Designing a minibinder against gp16

An aspartate juts from a helix of the target, with other acidic residues nearby and several leucines beside it. The target is the Mu-like prophage protein gp16 from Desulfocurvibacter africanus, and the binder is a helical protein of 76 residues.

Target sequence: MSTERRSLLAKIHVAKKQLGLSDDDYRTVLMEQFGQNSASYLTDGQLRKLVAHFRSLGWQDAPKARAKNDTHGRPSTLDSKRCDSRKRMMKKIEALLAEKGTDENGYIPWGYAASILKRQCGVERLEFASPEQLSGVIAALYRDAQRKGRETE

Starting binder: SILRIMREVLREASPRQRRTARRLIRKYERLVRQGPSAENRRQIQVQLRLILTFFSRMKSPKIKRLVRELERLANN

Modelled complex:
């Protein structure tokens, strides 16, 4: 087995795990895209296509430290072991973004909340905001929800 | 809505395709109901893209139109 093939198979194993794909989801991808029930039957070209497909699903090929290199703009505060007011406020922002995304049939990124923060306070990143500044972001998200007729919990 | 279109595709799918489609859609529904977290939103996006990929391989002109509408909603 070539070094490239070994590397591709390892990437596929890691990507499956990191994307949270069940065995059934994974088998569906293999059967639908390639007509195979195992990656061991795929050509090297097919393996490269599978890796590319996983990247299109959102897999990051070289995962960085989650807190510092989150490409979605996710604040590292959420990974803190301390449950303080800033972490609680970040969780509230997360909830409001998820509700907005569900209502709009899409995904609302952390950057949406960061843009509110920047407009209100000139602070570029949520993790650098004070509790008062985060409270302003929460209020803006709450007003948006009320304008759209959503009940917030 | 996204779920309504998915269910229309389910009705148009062949019996074999319908079994797989139903499993994929049920997972999407569970993820949406689990509530708001960044991790859950990521999983919803992964599941939606899996469903779009599966549906896009179906050859029916009606399904192709439904898939295009579903893609439009997913990008809003």
């Amino acid at each position: 087995m070539s070094t490239e093939r070994r590397s591709l198979l390892a990437k596929i194993h890691v990507a499956k795990k990191q994307l949270g794909l069940s065995d059934d989801d994974y088998r569906t991808v293999l059967m639908e895209q390639f007509g195979q029930n195992s990656a061991s039957y795929l050509t090297d070209g097919q393996l490269r296509k599978l890796v590319a497909h996983f990247r299109s699903l959102g897999w990051q090929d070289a995962p960085k430290a989650r807190a510092k290199n989150d490409t979605h703009g996710r604040p590292s505060t959420l990974d803190s072991k301390r449950c303080d007011s800033r972490k609680r406020m970040m969780k509230k922002i997360e909830a409001l973004l998820a509700e907005k995304g569900t209502d709009e049939n899409g995904y609302i990124p952390w950057g949406y909340a960061a843009s509110i923060l920047k407009r209100q306070c000139g602070v570029e990143r949520l993790e650098f905001a004070s509790p008062e500044q985060l409270s302003g972001v929460i209020a803006a998200l709450y007003r948006d929800a009320q304008r759209k007729g959503r009940e917030t919990e | 809505s996204i779920l309504r279109i998915m269910r229309e595709v389910l009705r148009e799918a062949s019996p074999r395709q319908r079994r797989t489609a139903r499993r994929l859609i049920r997972k999407y529904e569970r993820l949406v109901r689990q509530g708001p977290s960044a991790e859950n939103r990521r999983q919803i996006q992964v599941q939606l893209r899996l469903i779009l990929t599966f549906f896009s391989r179906m050859k029916s002109p009606k399904i192709k139109r439904l898939v295009r509408e579903l893609e439009r909603l997913a990008n809003n």

All structures here are modeled, and every effect on binding is a prediction drawn from them.

That aspartate is the target's Asp25. From its second helix, the binder pairs Arg23 and Lys27 with it. From its third, the binder lays Val46, Arg49 and Leu50 against the target's Leu19 and Leu57, and Phe54 and Arg57 against the target's Glu32. Mutations always refer to the binder, and each variant is built on the baseline, the best design so far.

Grafting I2V and R23L onto the baseline is predicted to loosen its grip greatly. Binder Arg23 forms a salt bridge with the target's Asp25 and hydrogen bonds to Thr28 and the Asp24 backbone. A leucine side chain can do none of this, and the variant has no reliable pose. Binder Ile2 has no steady contact, so the arginine is the likelier cause.

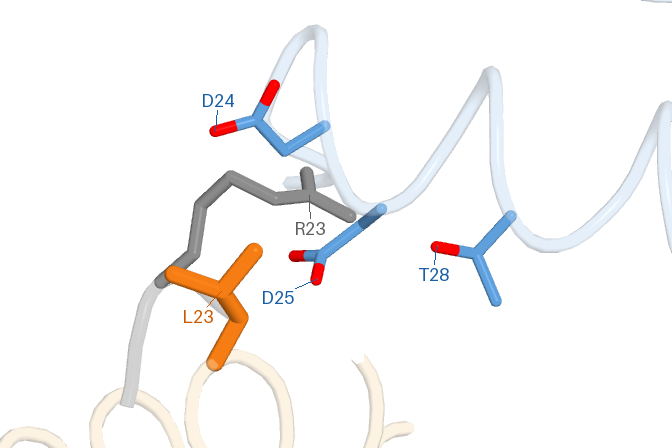
R23L beside target Asp24, Asp25 and Thr28, with the old side chain gray, the new one orange and the target's residues blue. Throughout, dashed lines are the polar contacts of just the one model drawn; a bond that most other predictions lack is treated as absent in the text.

By the model's reckoning, the S1M, R23D and A38P variant is a much weaker binder. Its placement is uncertain. Aspartate at binder position 23 would face the target's Asp24 and Asp25, probably turning attraction into repulsion. The other two positions lie outside the interface, though proline could disturb the third helix.

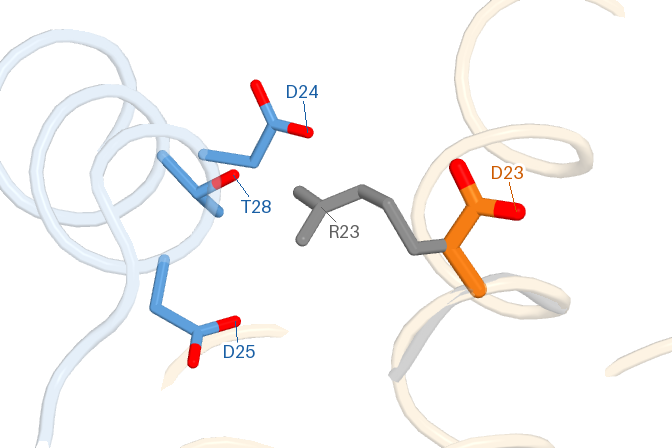
R23D laid onto the earlier pose, with target Asp24, Asp25 and Thr28.

Together, P36G and Q45A are predicted to be unfavorable for binding. Binder Pro36 only grazes the target's Glu94, and Gln45 has no steady partner. Yet the pose shifts, and the salt bridge to target Glu32 passes from binder Arg57 to Arg16. A more flexible loop may be responsible, but the contacts leave the loss unexplained.

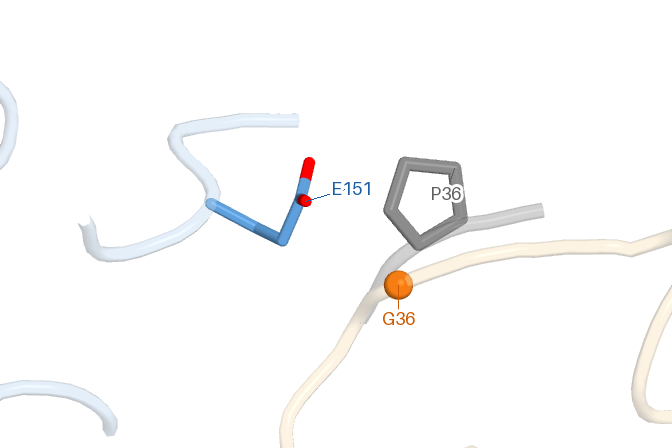
P36G near target Glu151, with the old binder laid onto the new pose.

According to the prediction, K27R, R41N and R49E make the binder far worse at holding the target. No trustworthy pose emerges. Position 27 keeps its charge, but the binder loses the arginines that rest on the target's Tyr107 and Leu57. Glutamate at 49 also adds negative charge near an acidic site.

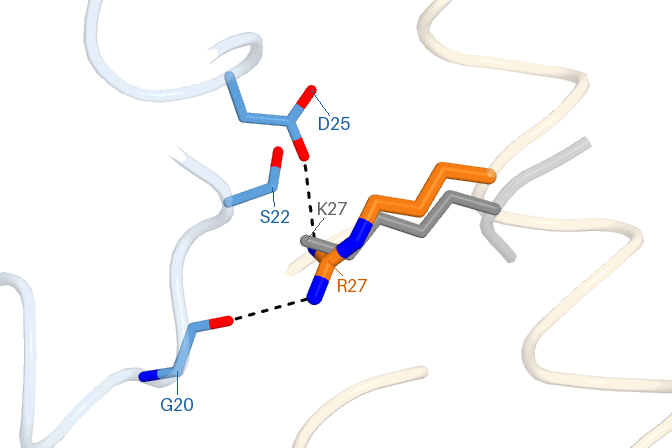
K27R with target Gly20, Ser22 and Asp25.

The computed outcome of I2V, R42Q and R57H is a loss, and the pose is uncertain. Binder Arg42 hydrogen bonds to the backbone of target Gln18, while Arg57 engages both the backbone and the charge of target Glu32. Histidine, shorter and mostly neutral, is probably a poor substitute there.

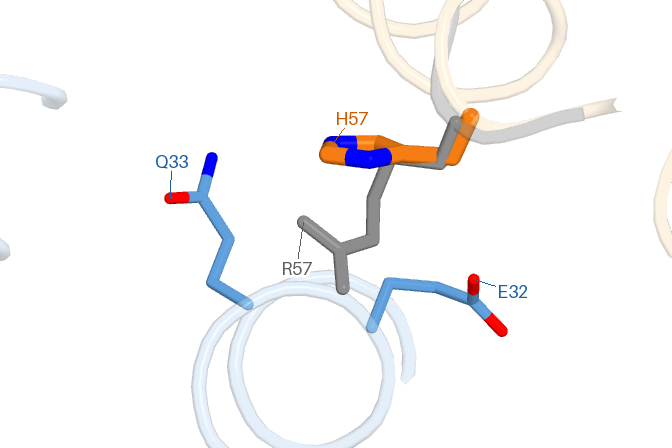
R57H laid onto the earlier pose, with target Glu32 and Gln33.

For R41M, L50R and A74I, the model gives a large regression from the baseline. It cannot place the binder with confidence. Binder Leu50 nestles against the target's Asp25 and Leu57, and an arginine may be too long and polar for that spot. Binder Arg41, which touches target Tyr107, changes too, while Ala74 has no steady contact.

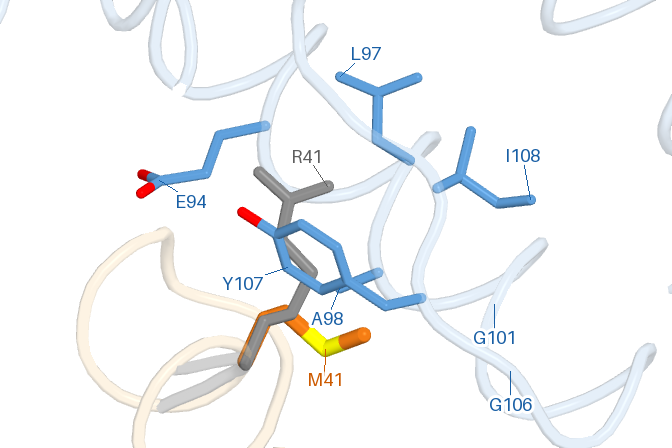
R41M laid onto the earlier pose, with target residues including Glu94, Tyr107 and Ile108.

Adding I2Q, Q47N and L50V sharply weakens the predicted grip and leaves no dependable pose. Binder Gln47 only just reaches the target's Asp25, and asparagine is shorter still. Valine keeps position 50 hydrophobic, but may fall short of the target's Leu57.

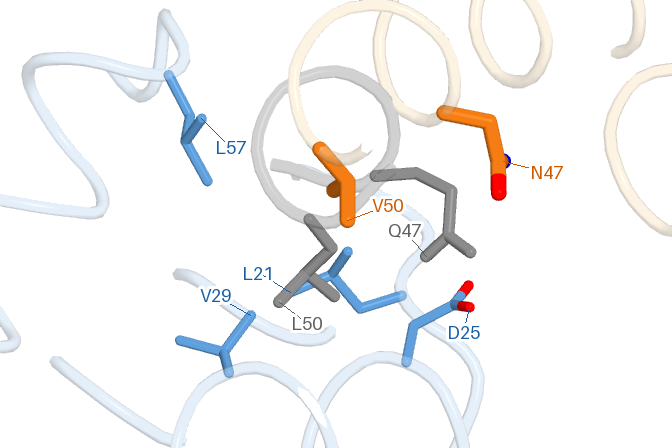
L50V and Q47N with target Leu21, Asp25, Val29 and Leu57.

The R42Y, R49V and L50M variant is modeled as a much weaker binder. Both binder residues that cover the target's Leu57 change, along with the arginine that bonds to the target's Gln18 backbone. The replacements are largely hydrophobic, which suggests that greasiness alone is insufficient, although the pose is too uncertain to show why.

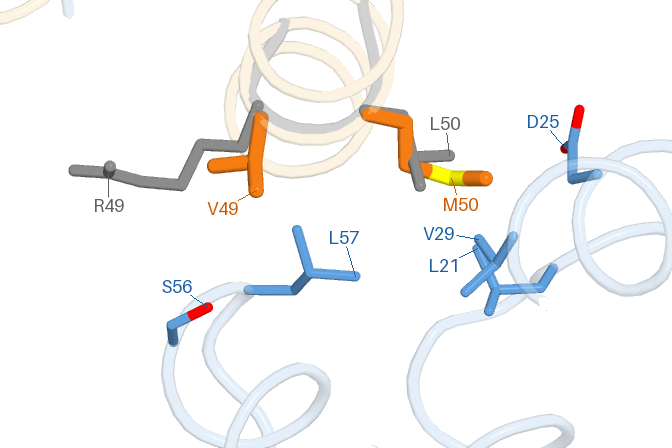
L50M and R49V laid onto the earlier pose, with target Leu21, Asp25, Val29, Ser56 and Leu57.

L24A, P36L and R57Q are unfavorable for predicted binding, with the pose again in doubt. Binder Leu24 and Pro36 merely brush the target. Glutamine at 57 can still donate hydrogen bonds, but it lacks the reach and charge that arginine brings to target Glu32.

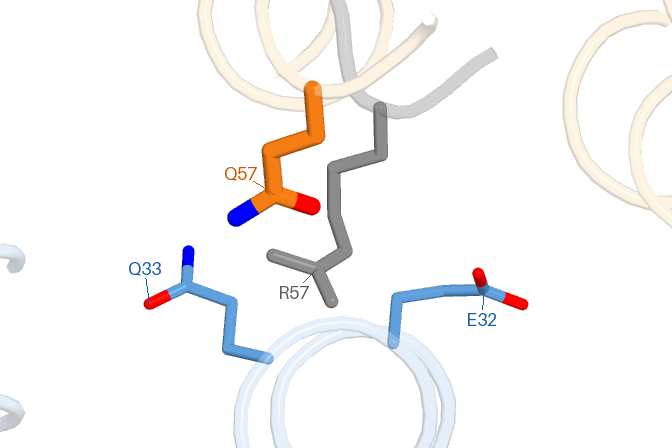
R57Q with target Glu32 and Gln33.

In the prediction, K27R and Q34A make the binder better at holding the target. Like lysine, binder Arg27 pairs with the target's Asp25, but it also leans on Ser22 and hydrogen bonds to the Gly20 backbone. The pose shifts, and binder Gln47 now bonds to Asp25. Position 34 makes no steady contact, so the arginine's broad, donor-rich tip is the likelier help, and the earlier loss with K27R probably came from R41N or R49E. Both mutations join the baseline.

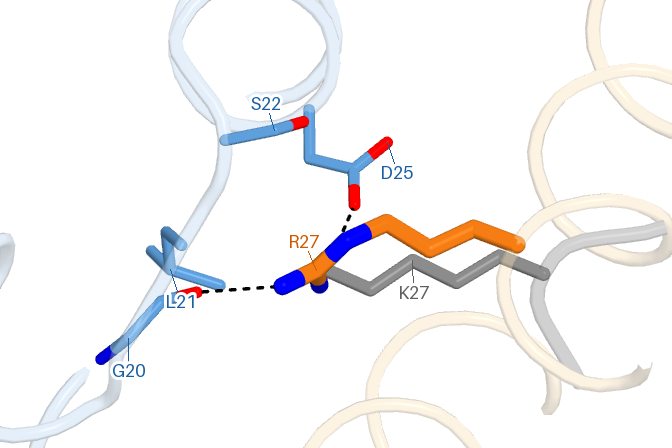
K27R with target Gly20, Leu21, Ser22 and Asp25.

The modeled outcome of R23M, R42V and F54A is a heavy loss, with no reliable pose. Methionine is long but lacks the charge that binder Arg23 offers target Asp25. Valine cannot make the bond from binder Arg42 to target Gln18, and alanine removes the ring lying on target Glu32.

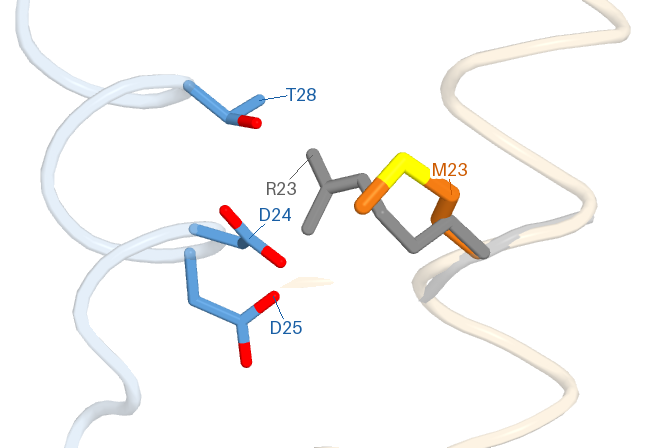
R23M laid onto the earlier pose, with target Asp24, Asp25 and Thr28.

With R42K, R49L and L50R, the prediction is a steep regression. The binder's placement is unresolved. Swapping the arginine and leucine that cover target Leu57 preserves composition, so their exact positions may matter, though the lysine at 42 could also contribute.

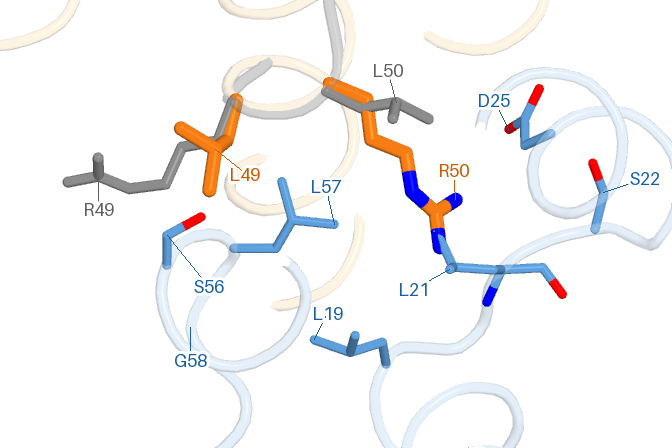
R49L and L50R laid onto the earlier pose, with target residues including Leu19, Asp25 and Leu57.

Grafting Q45M, T53S and F54Y onto the baseline improves its predicted grip. Binder Tyr54 lies on the target's Glu32 as phenylalanine does, and its hydroxyl may suit that polar surface. Binder Ser53 touches target His53 more lightly than threonine, Arg57 gains contact with target Gln33, and Met45 has no steady partner. These modest changes do not single out a cause. All three mutations carry forward.

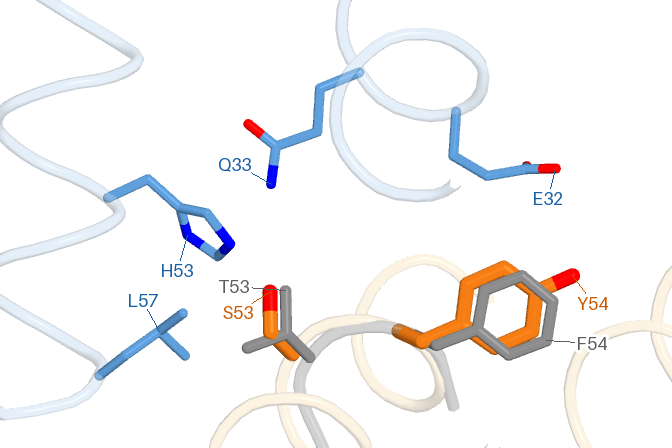
T53S and F54Y with target Glu32, Gln33, His53 and Leu57.

By the model's reckoning, the Q47M and L50F variant is a weaker binder than the baseline. Binder Phe50 keeps leucine's contacts and adds the target's Val29. However, Met47 gives up the hydrogen bond to target Asp25, and binder Arg27 leaves target Ser22. The lost bond may outweigh the extra packing, or the ring may fit poorly.

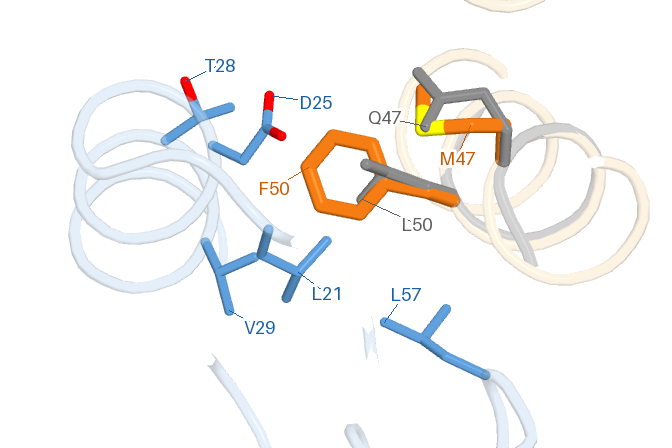
L50F and Q47M with target Leu21, Asp25, Thr28, Val29 and Leu57, the old binder laid onto the new pose.

L24M, Q47Y and N76Q are predicted to be favorable for binding. Binder Tyr47 keeps the hydrogen bond to the target's Asp25, adds one to the Ser22 backbone, and packs against Leu21 and Asp25. Binder Thr20 and Tyr54 settle onto target Thr28, although Arg27 loses its salt bridge. Met24 only grazes the target and Gln76 has no steady contact, so the tyrosine, both ring and donor, probably explains the gain. This variant becomes the baseline.

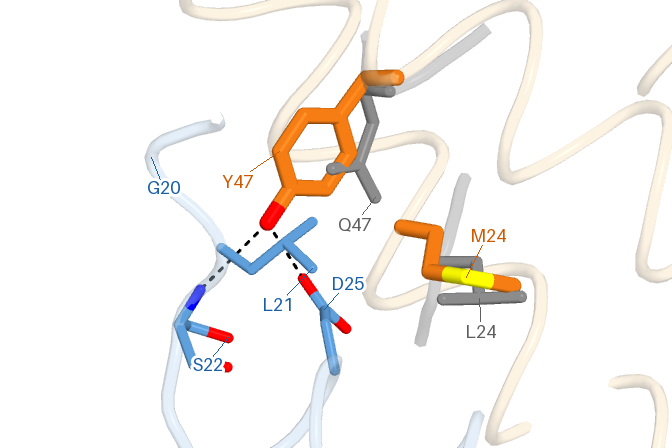
Q47Y and L24M with target Gly20, Leu21, Ser22 and Asp25.

According to the prediction, R23H, R27Q and R57N make the binder worse at holding the target. Of binder Arg23's network, histidine retains only a link to target Asp25, now a hydrogen bond. Gln27 loses the target's Gly20, Asn57 loses Glu32, and the pose shifts. These shorter polar residues seem to lack arginine's reach.

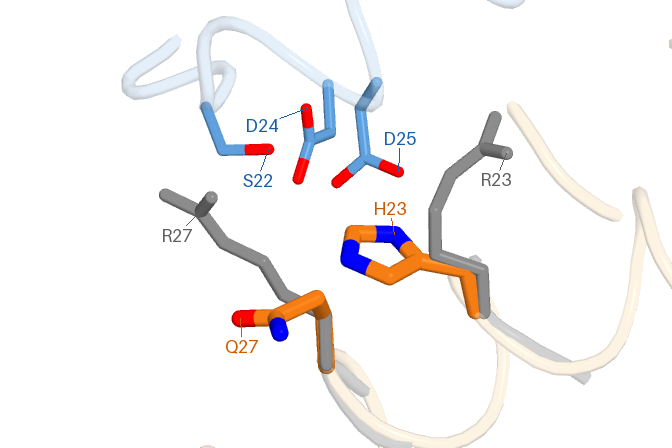
R23H and R27Q with target Ser22, Asp24 and Asp25, the old binder laid onto the new pose.

The computed outcome of V9A, E12D and Y47Q is a large loss. Binder Gln47 still bonds to the target's Asp25, but the ring's packing and the bond to Ser22 disappear, and new contacts elsewhere do not compensate. Positions 9 and 12 have no steady target contact, though their replacements might destabilize the binder's first helix.

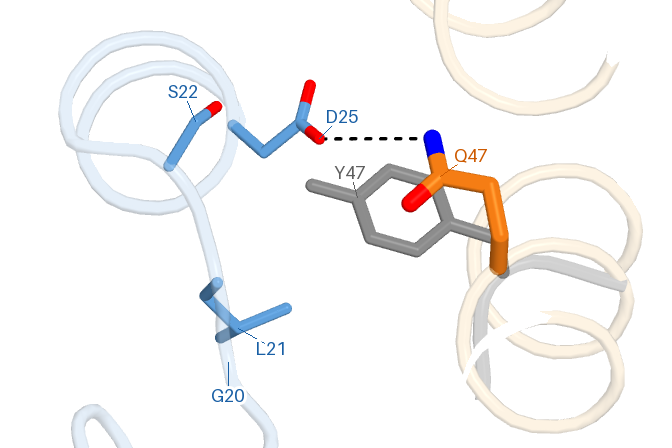
Y47Q with target Gly20, Leu21, Ser22 and Asp25.

For M6L and Y47Q, the model gives a regression from the baseline. Binder position 6 has no steady contact, and Gln47 again keeps only the bond to target Asp25. The shared mutation points to tyrosine's value, while the differing sizes of the two losses suggest that the accompanying mutations also matter.

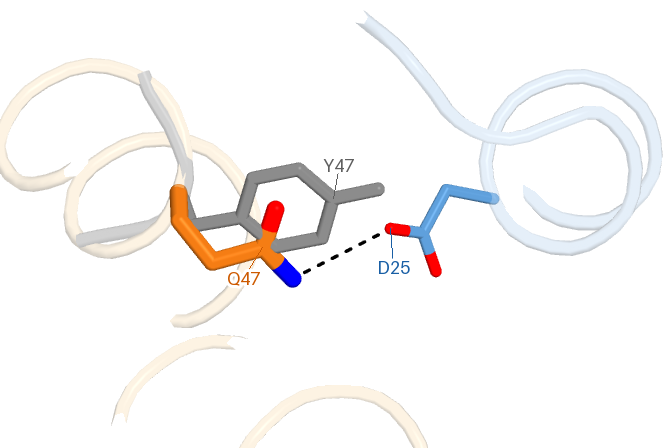
Y47Q with target Asp25, the old binder laid onto the new pose.

Adding R23W and Y54N is predicted to loosen the grip greatly. Binder Trp23 scarcely meets target Asp25, and Asn54 leaves target Thr28 and only skims Glu32. The pose shifts, pulling binder Arg27 off target Gly20 and Leu50 off Asp25. Bulk apparently cannot replace charge at 23, nor a small amide the ring at 54.

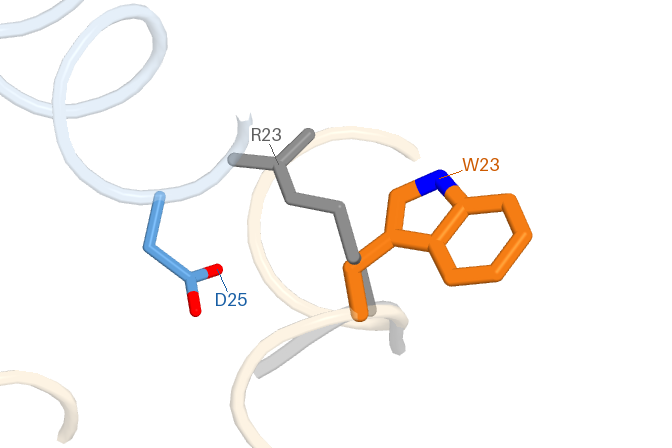
R23W with target Asp25, the old binder laid onto the new pose.

The best design therefore carries L24M, K27R, Q34A, Q45M, Q47Y, T53S, F54Y and N76Q. It is predicted to bind far better than the starting binder, with a confidently modeled interface.

Final binder: SILRIMREVLREASPRQRRTARRMIRRYERLVRAGPSAENRRQIMVYLRLILSYFSRMKSPKIKRLVRELERLANQ

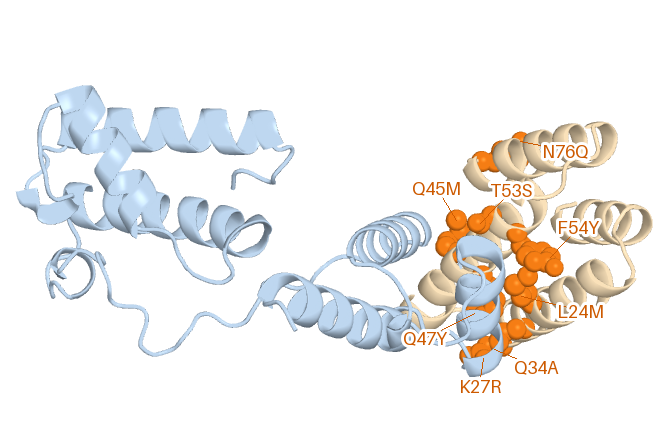
The final complex, with the target pale blue, the binder pale orange and the side chains that differ from the start as orange spheres.

The predictions favor a binder that surrounds the target's Asp25 with both charge and packing. They favor arginine at binder position 23 for the target's Asp24, Asp25 and Thr28, arginine at 27 for the Gly20 backbone, and tyrosine at 47 for Leu21, Ser22 and Asp25. Binder Val46, Arg49 and Leu50 cover the target's Leu19 and Leu57. Further along, binder Thr20, an aromatic Tyr54 and a long Arg57 hold the target's Thr28 and Glu32.

The predictions argue against neutral or acidic residues at 23, shorter side chains at 57, replacing Arg49 or Leu50, and removing the ring at 47 or 54. Because every variant combines mutations, these preferences remain inferences, firmest where several variants agree.